Designing a minibinder for a phosphomannose isomerase cupin domain

A histidine, with a phenylalanine for its neighbour, sits in the surface loops that form this binding site. The target is the C-terminal cupin domain of a type II phosphomannose isomerase, and the binder is a helical protein of 63 residues. All structures and outcomes here come from computer predictions of the interface, and none is measured.

Target sequence: MAENTLSNPISNIYFESRPWGNFTQYTHDVLSTVKVIEIKGGEILSLQLHHFRDELWVALDEGIVAEAAGQKHFLSPGETLFVPRETKHRLSASKTARVLEIAFGKFDENDIVRFEDKYGREKESVQPN

Starting binder sequence: NEEEEQEYLRQKAAKLFLGGIQQMYKTGKMSDEKYNEVSEKESELLQKKQYKEAIKLIYEALQ

Structure prediction before any mutation:
């Protein structure tokens, strides 16, 4: 893993086929905080990092652009990107789209460093992405 | 072991940054320019696993 310098929980992603379809399991018995982020088309979130949590992004819709460690990833539905702690990252959307975000470990809203923010929130630690 | 020592140092640097530098900035005790300089340098050092250097940077900036 070229971008992974810590233990990477993405190796625990489990896919199973069944007669009715399939499922993908992203976690198993780990502390996590899960949310769905909806980004309006043309909008861009903060460039930020966290010191004490890793994040997994799962694109739910077309149009998600995920940036991590200075590289842009254009995600199709179902595709993922793992963001290790200490990694600058940013989400944007070319059209209104959703991302499932799984944050691993203790979730501390104060554990955020913003480097660029379209809305001028660089000093704030409790604002949403 | 070496992995445990490195993780200890990483956590120490991160805690000092969030509890020191970030707090100074949020309370108006550090300029935007200084905060941006320290936060960029700290993130680069952590990415390179230069944790002792990051701790030194933070202590110097807190003075």
């Amino acid at each position: 893993m070229a971008e992974n310098t810590l233990s990477n929980p993405i190796s625990n992603i489990y896919f199973e086929s069944r007669p009715w379809g399939n499922f993908t399991q992203y976690t198993h018995d780990v502390l996590s905080t899960v949310k769905v982020i909806e980004i309006k088309g043309g909008e861009i979130l903060s460039l930020q990092l966290h010191h004490f949590r890793d994040e997994l992004w799962v694109a739910l819709d077309e149009g998600i652009v995920a940036e991590a460690a200075g590289q842009k990833h254009f995600l199709s539905p179902g595709e993922t990107l793992f963001v290790p702690r200490e990694t600058k990252h940013r989400l944007s959307a070319s059209k209104t789209a959703r991302v499932l975000e799984i944050a691993f470990g203790k979730f501390d809203e104060n554990d955020i460093v913003r480097f660029e923010d379209k809305y001028g929130r660089e000093k704030e630690s409790v604002q949403p992405n | 072991n070496e992995e445990e020592e490195q993780e200890y140092l990483r956590q120490k640097a991160a805690k000092l940054f969030l509890g020191g530098i970030q707090q100074m900035y949020k309370t108006g005790k550090m300029s935007d320019e200084k905060y941006n300089e320290v936060s960029e340098k700290e993130s680069e050092l952590l990415q390179k696993k230069q944790y002792k250097e990051a701790i030194k940077l933070i202590y110097e900036a807190l003075q």

Each round edits the binder and compares the result with the baseline, the best design so far.

Round 1. Does L18H damage binding to the target? Prediction: it does, and binding suffers. Binder L18, on helix 1, rests against target H51, F52 and D111. With histidine there, the binder cannot be placed reliably. A polar ring is probably a poor substitute for a nonpolar side chain that fits this spot.

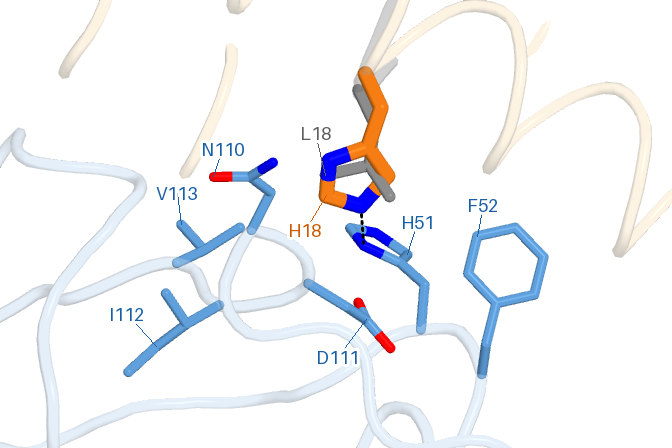
L18H beside target H51, F52 and D111, with the old side chain gray, the new one orange and target residues blue. In every panel, a dashed line is a polar contact in that particular model; only those that persist from model to model count as bonds in the text.

Round 2. Could K15A + Y25F + K26A + Y59M cost the binder some of its grip? Prediction: yes, the grip loosens greatly. On helix 1, K15 lies against target F52 and Y25 against target K123, while K26 only grazes the surface. Y59, on helix 3, makes no lasting contact. The variant has no dependable bound arrangement, and the loss cannot be assigned to one edit.

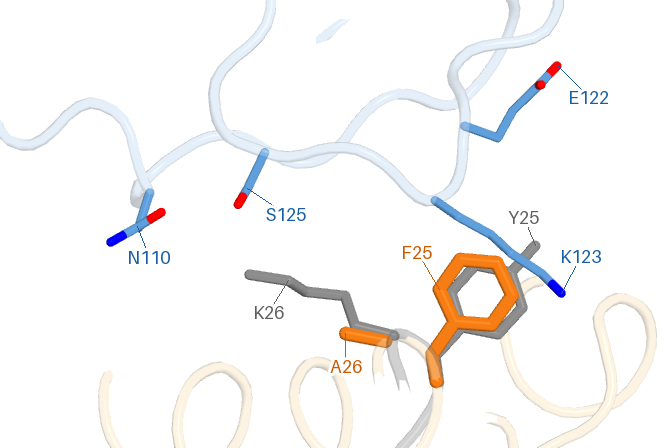
K26A and Y25F laid onto the earlier pose, near target N110, E122, K123 and S125.

Round 3. Does the R10D + Q11H + Y25F + K26L variant retain less affinity than the baseline? Prediction: yes, much less. Binder R10, on helix 1, forms a salt bridge with target E86 and a hydrogen bond to the target backbone at H51. Binder Q11 touches target F52. Aspartate at position 10 would put a negative charge near that glutamate, a plausible problem, but the edits come together and their new contacts are uncertain.

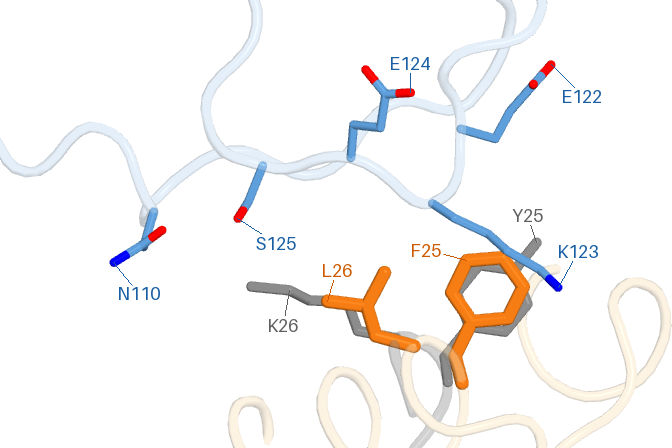
K26L and Y25F laid onto the earlier pose, near target N110 and E122 to S125.

Round 4. What effect does E42Y have on complex formation? Prediction: it is strongly favoured. Binder E42, on helix 2, only brushes target H51, whereas tyrosine both lies against that histidine and hydrogen-bonds to it. A ring tipped with a hydroxyl can do both jobs, which probably explains the gain. Elsewhere, binder Y25 picks up a hydrogen bond to target E116, while binder K15 and L18 lose touch with target F52. E42Y enters the baseline.

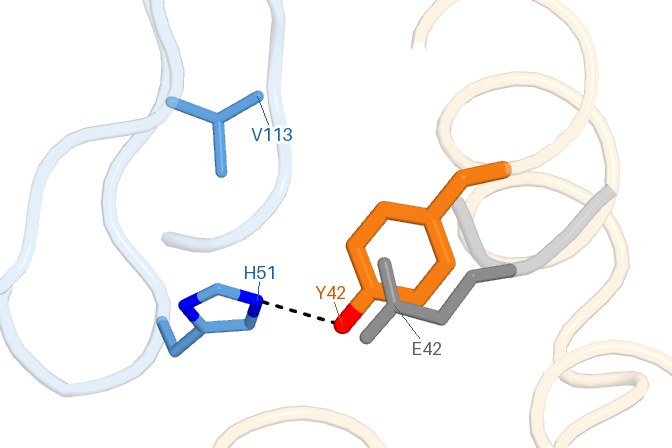
E42Y beside target H51 and V113.

Round 5. Is the S39Y variant likely to gain or lose affinity? Prediction: it is likely to lose a great deal. Binder S39, on helix 2, sits against target F115, and the tyrosine variant finds no convincing placement. The small serine probably occupies a space too tight for a ring.

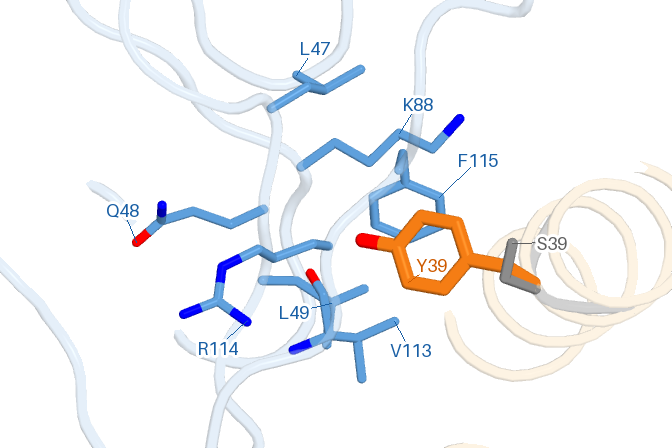
S39Y laid onto the earlier pose, near target L49, V113, R114 and F115.

Round 6. Please excuse the basic question, but what does E44D do to affinity? Prediction: it reduces it. Neither acid makes a lasting target contact from this helix 2 position, although binder Y25 loses its hold on target E116. Aspartate is less suited to helices than glutamate, so an indirect effect is possible, but the local contacts offer no explanation.

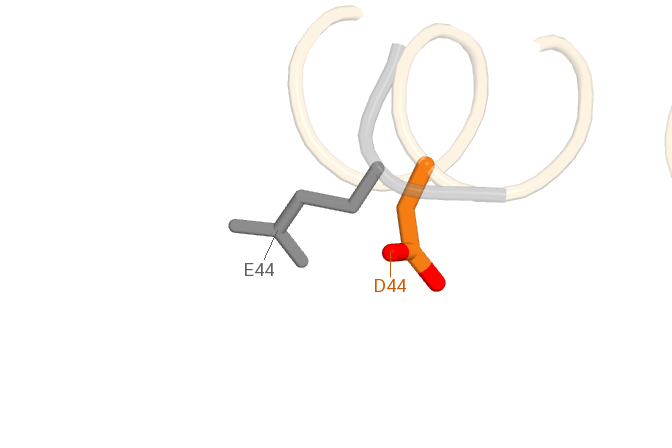
E44D, with no target residue close enough to be drawn.

Round 7. Does Q11Y damage binding? Prediction: it does, severely. Tyrosine leans on target F52 just as glutamine does, so the ring finds no new partner. Binder Y25 again parts from target E116, but that also happens in the milder setback of round 6. The contacts do not account for the size of this loss.

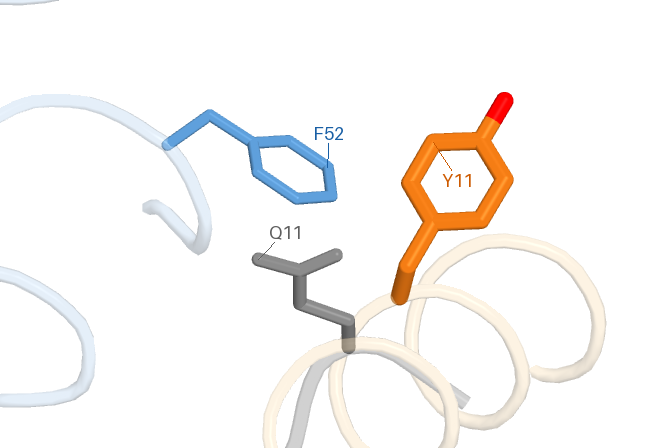
Q11Y beside target F52.

Round 8. Could R10Y cost the binder some of its grip? Prediction: yes, the grip weakens sharply. The arginine reaches both target E86 and the target backbone at H51, despite the like charge of target R85 nearby. Tyrosine cannot form the salt bridge, and the variant's position on the target becomes uncertain. This single edit suggests that the long, positive side chain matters.

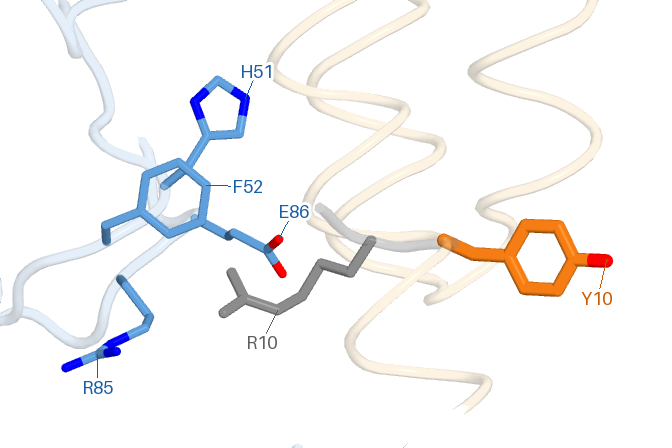
R10Y laid onto the earlier pose, near target H51, F52, R85 and E86.

Round 9. Does the A14Q variant retain less affinity than the baseline? Prediction: yes, far less. Binder A14, on helix 1, tucks its methyl group against target H51 and F52. No reliable complex emerges with glutamine. The helix probably passes too close to those rings to accommodate a longer, polar side chain.

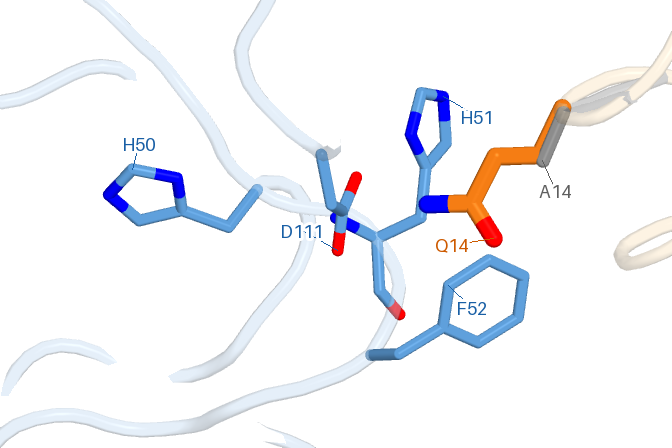
A14Q laid onto the earlier pose, near target H50, H51, F52 and D111.

Round 10. What effect does S43Y have on complex formation? Prediction: it is favoured. Binder S43, on helix 2, touches only target F115. Tyrosine spreads across target L49, T87, K88 and F115, and hydrogen-bonds to the backbone of K88. The ring appears to cover a largely nonpolar patch that serine leaves open, outweighing lost contacts such as binder L46 with target L49. The same substitution fares very differently at position 39, one helical turn away. S43Y joins the baseline.

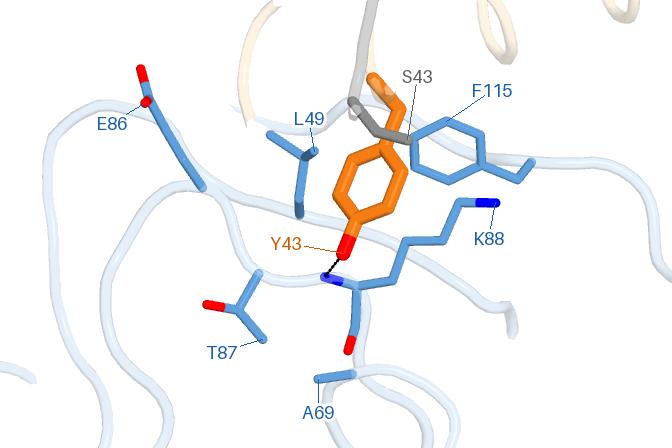
S43Y among target L49, T87, K88 and F115.

Round 11. Is the Q23H variant likely to gain or lose affinity? Prediction: neither, as affinity probably holds. This helix 1 position has no steady partner on the target with either side chain, which fits the lack of effect. The baseline keeps Q23.

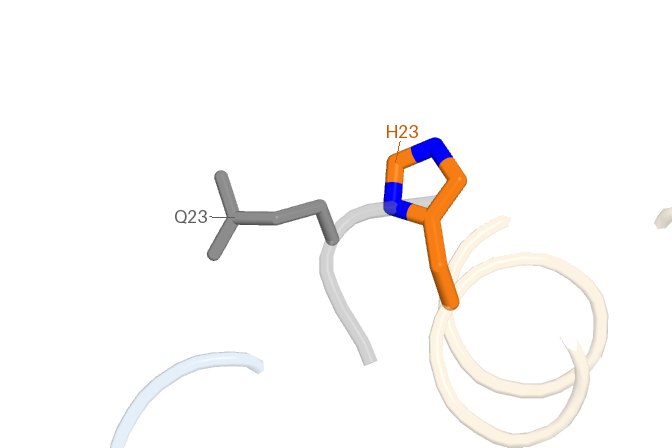
Q23H, with no target residue near enough to be shown.

Round 12. What does Y35F + N36D + Y42F + L46E do to affinity? Prediction: it reduces it greatly. All four positions lie on helix 2. Y35 hydrogen-bonds to the target backbone at R114 and Y42 to target H51, and phenylalanine lacks the hydroxyl for either bond. N36 and L46 touch target E116 and E86 respectively, so the new acids could be repelled. With no trustworthy model of the complex, any of these may be responsible.

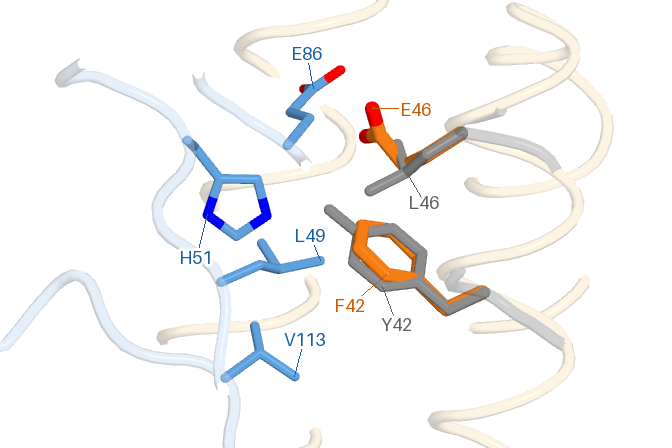
L46E and Y42F laid onto the earlier pose, near target L49, H51, E86 and V113.

Round 13. Does D32H damage binding? Prediction: it doesn't, and binding is about the same. Binder D32, on helix 2, forms a salt bridge with target K123 but also lies near the like charge of target E116. Histidine gives up both and merely skims target E122. The attraction and repulsion may cancel, or both may be weak. The baseline keeps D32.

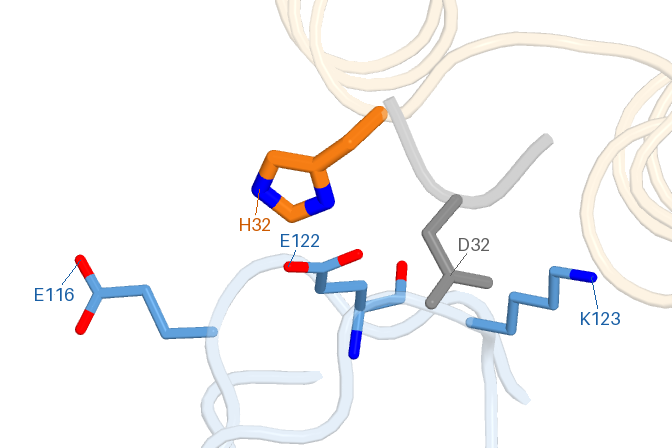
D32H near target E116, E122 and K123.

Round 14. Could R10V + S39R + Y42R + Y43N cost the binder some of its grip? Prediction: yes, much of it. These edits remove the salt bridge to target E86, put a long side chain in place of the serine by target F115, and take away the rings covering target H51 and L49. The binder no longer settles in a clear position. Earlier rounds make each edit suspect, but their shares cannot be separated.

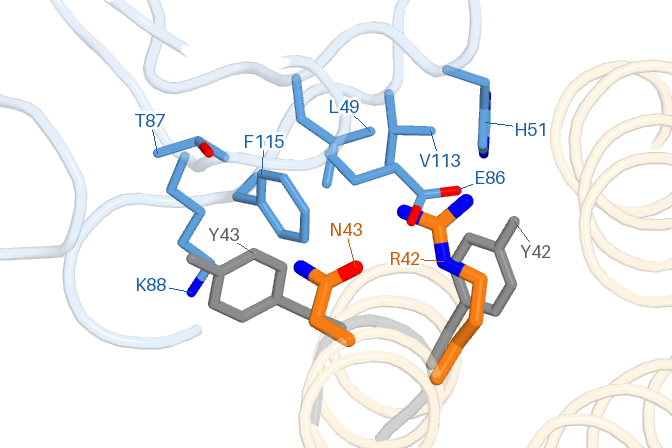
Y43N and Y42R laid onto the earlier pose, near target L49, H51, K88 and F115.

Round 15. Does the L18F variant retain less affinity than the baseline? Prediction: yes, far less. Leucine fits against target H51 and D111, while phenylalanine leaves both and touches target N110. Since polar histidine and nonpolar phenylalanine both do worse here, shape probably matters, with a branched side chain fitting better than a flat ring.

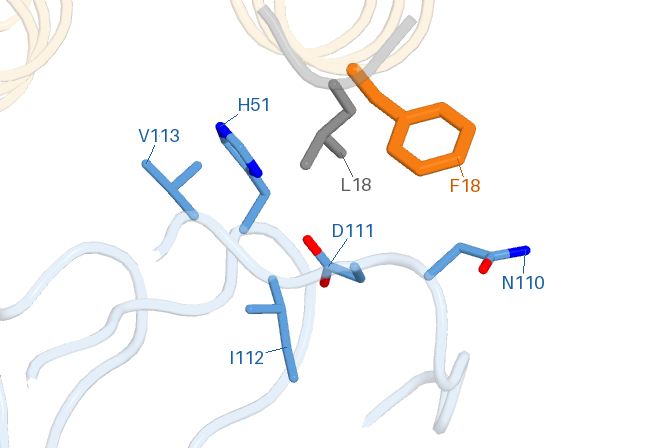
L18F near target H51, N110, D111 and I112.

Round 16. What effect does Y25A + D32V + Y35D + L46E have on complex formation? Prediction: it is strongly disfavoured. Binder Y25 by now has only a glancing contact, and position 32 has already tolerated a change. Likelier causes are losing the bond from binder Y35 to the target backbone at R114, or placing an acid beside target E86. The variant's contacts are unresolved, and neither cause is tested alone.

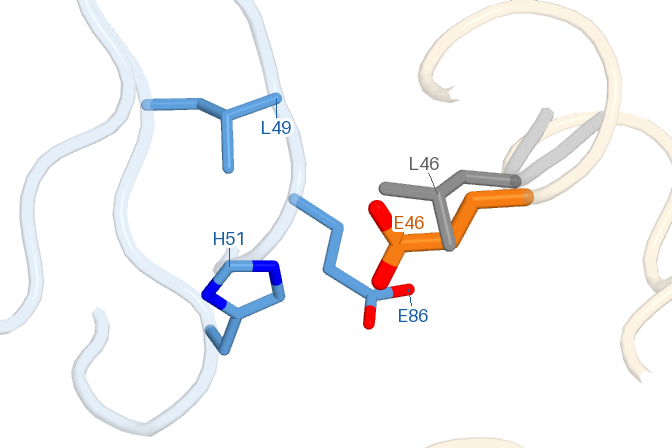
L46E laid onto the earlier pose, near target L49, H51 and E86.

Round 17. Is the A14D + Y35E + E40D + Y43R variant likely to gain or lose affinity? Prediction: it is likely to lose heavily. Charges replace the binder's methyl group against target H51 and F52, its tyrosine at target R114 and its ring over target L49 and F115. E40D, on helix 2, shortens the acid that pairs with target K88. No credible bound structure results, and the blame may be shared.

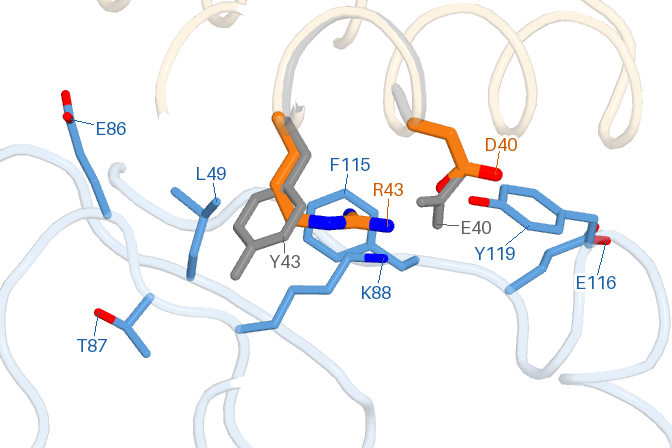
Y43R and E40D laid onto the earlier pose, near target L49, K88 and F115.

Round 18. What does Q22N + M24L + Y43F + Q50K do to affinity? Prediction: it raises it. Binder N22, on helix 1, preserves glutamine's hydrogen bond to the target backbone at I112. Binder F43 still covers target L49, K88 and F115 but gives up the T87 contact and the backbone bond, suggesting that the ring matters more than the hydroxyl. Positions 24, on helix 1, and 50, in a loop, stay clear of the target. Binder L18 now reaches target I112, binder Y35 lies against target R114, and binder S39 bonds to the R114 backbone. This closer fit may explain the gain, though no one edit can claim it. All four enter the baseline.

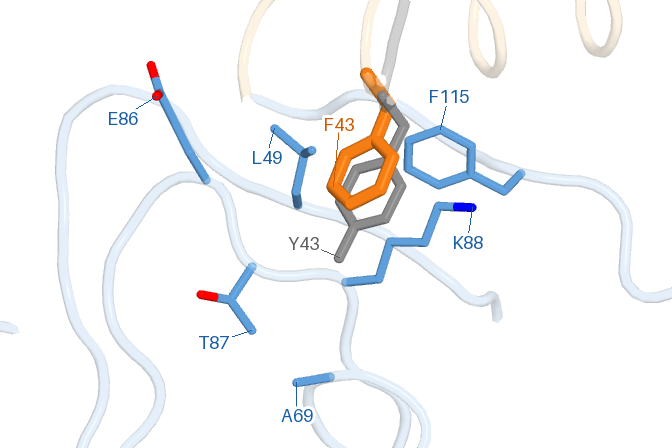
Y43F among target L49, T87, K88 and F115.

Round 19. Does D32L damage binding? Prediction: it doesn't, and binding is roughly stable. In this baseline, binder D32 has no lasting target contact. Leucine touches target D117, and binder Y25 and N36 gain hydrogen bonds to that residue, while binder E40 slips off target F115. The extra contacts bring no clear benefit, so D32 stays.

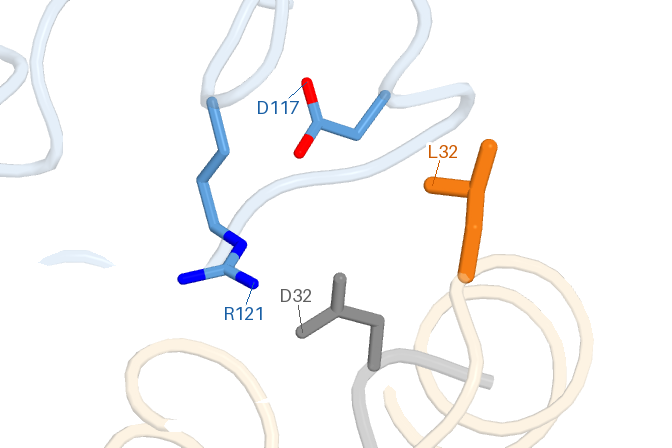
D32L near target D117 and R121.

The best design is the round 18 baseline, which differs from the start by Q22N + M24L + E42Y + S43F + Q50K. It is predicted to bind far better than the starting binder, and its interface is modelled with confidence.

Final binder sequence: NEEEEQEYLRQKAAKLFLGGINQLYKTGKMSDEKYNEVSEKYFELLQKKKYKEAIKLIYEALQ

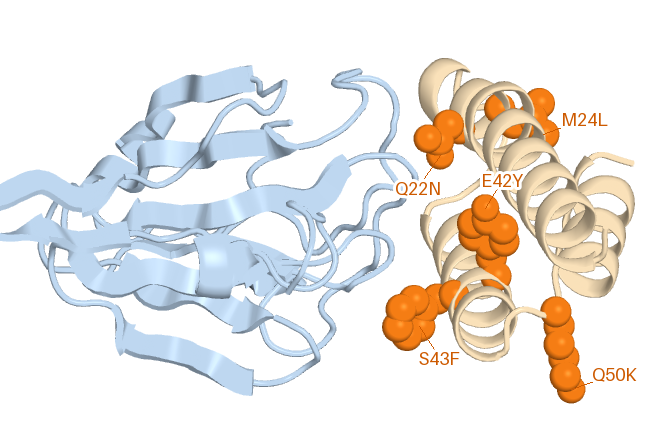
The final complex, with the target pale blue, the binder pale orange and side chains that differ from the start as orange spheres.

What does this target want from a binder? The predictions favour two helices laid across its loops, with aromatic rings at two places on helix 2. Tyrosine at binder position 42 covers target H51 and V113 and hydrogen-bonds to the histidine. Phenylalanine or tyrosine at position 43 covers target L49, K88 and F115. Beside these, the predictions favour small side chains at binder positions 14 and 39, leucine at 18, glutamine over tyrosine at 11, and arginine at 10 to pair with target E86.

The modelled interface also uses the target's backbone, with hydrogen bonds from binder N22 to I112, binder Y35 and S39 to R114, binder N36 to E116 and binder Q47 to E86. Binder E40 pairs with target K88, and binder F17 and L46 rest on target V113 and E86. Apart from S39, none of these binder positions is tested alone.

The predictions argue against bulk at binder positions 14 and 39, rings at 11 and 18, and losing the arginine at 10. They also disfavour aspartate at 44, even though it lies off the interface. An acid at 46 is suspect, but only from combined edits. Positions 23 and 32 accept the single edits tried, with no clear predicted gain.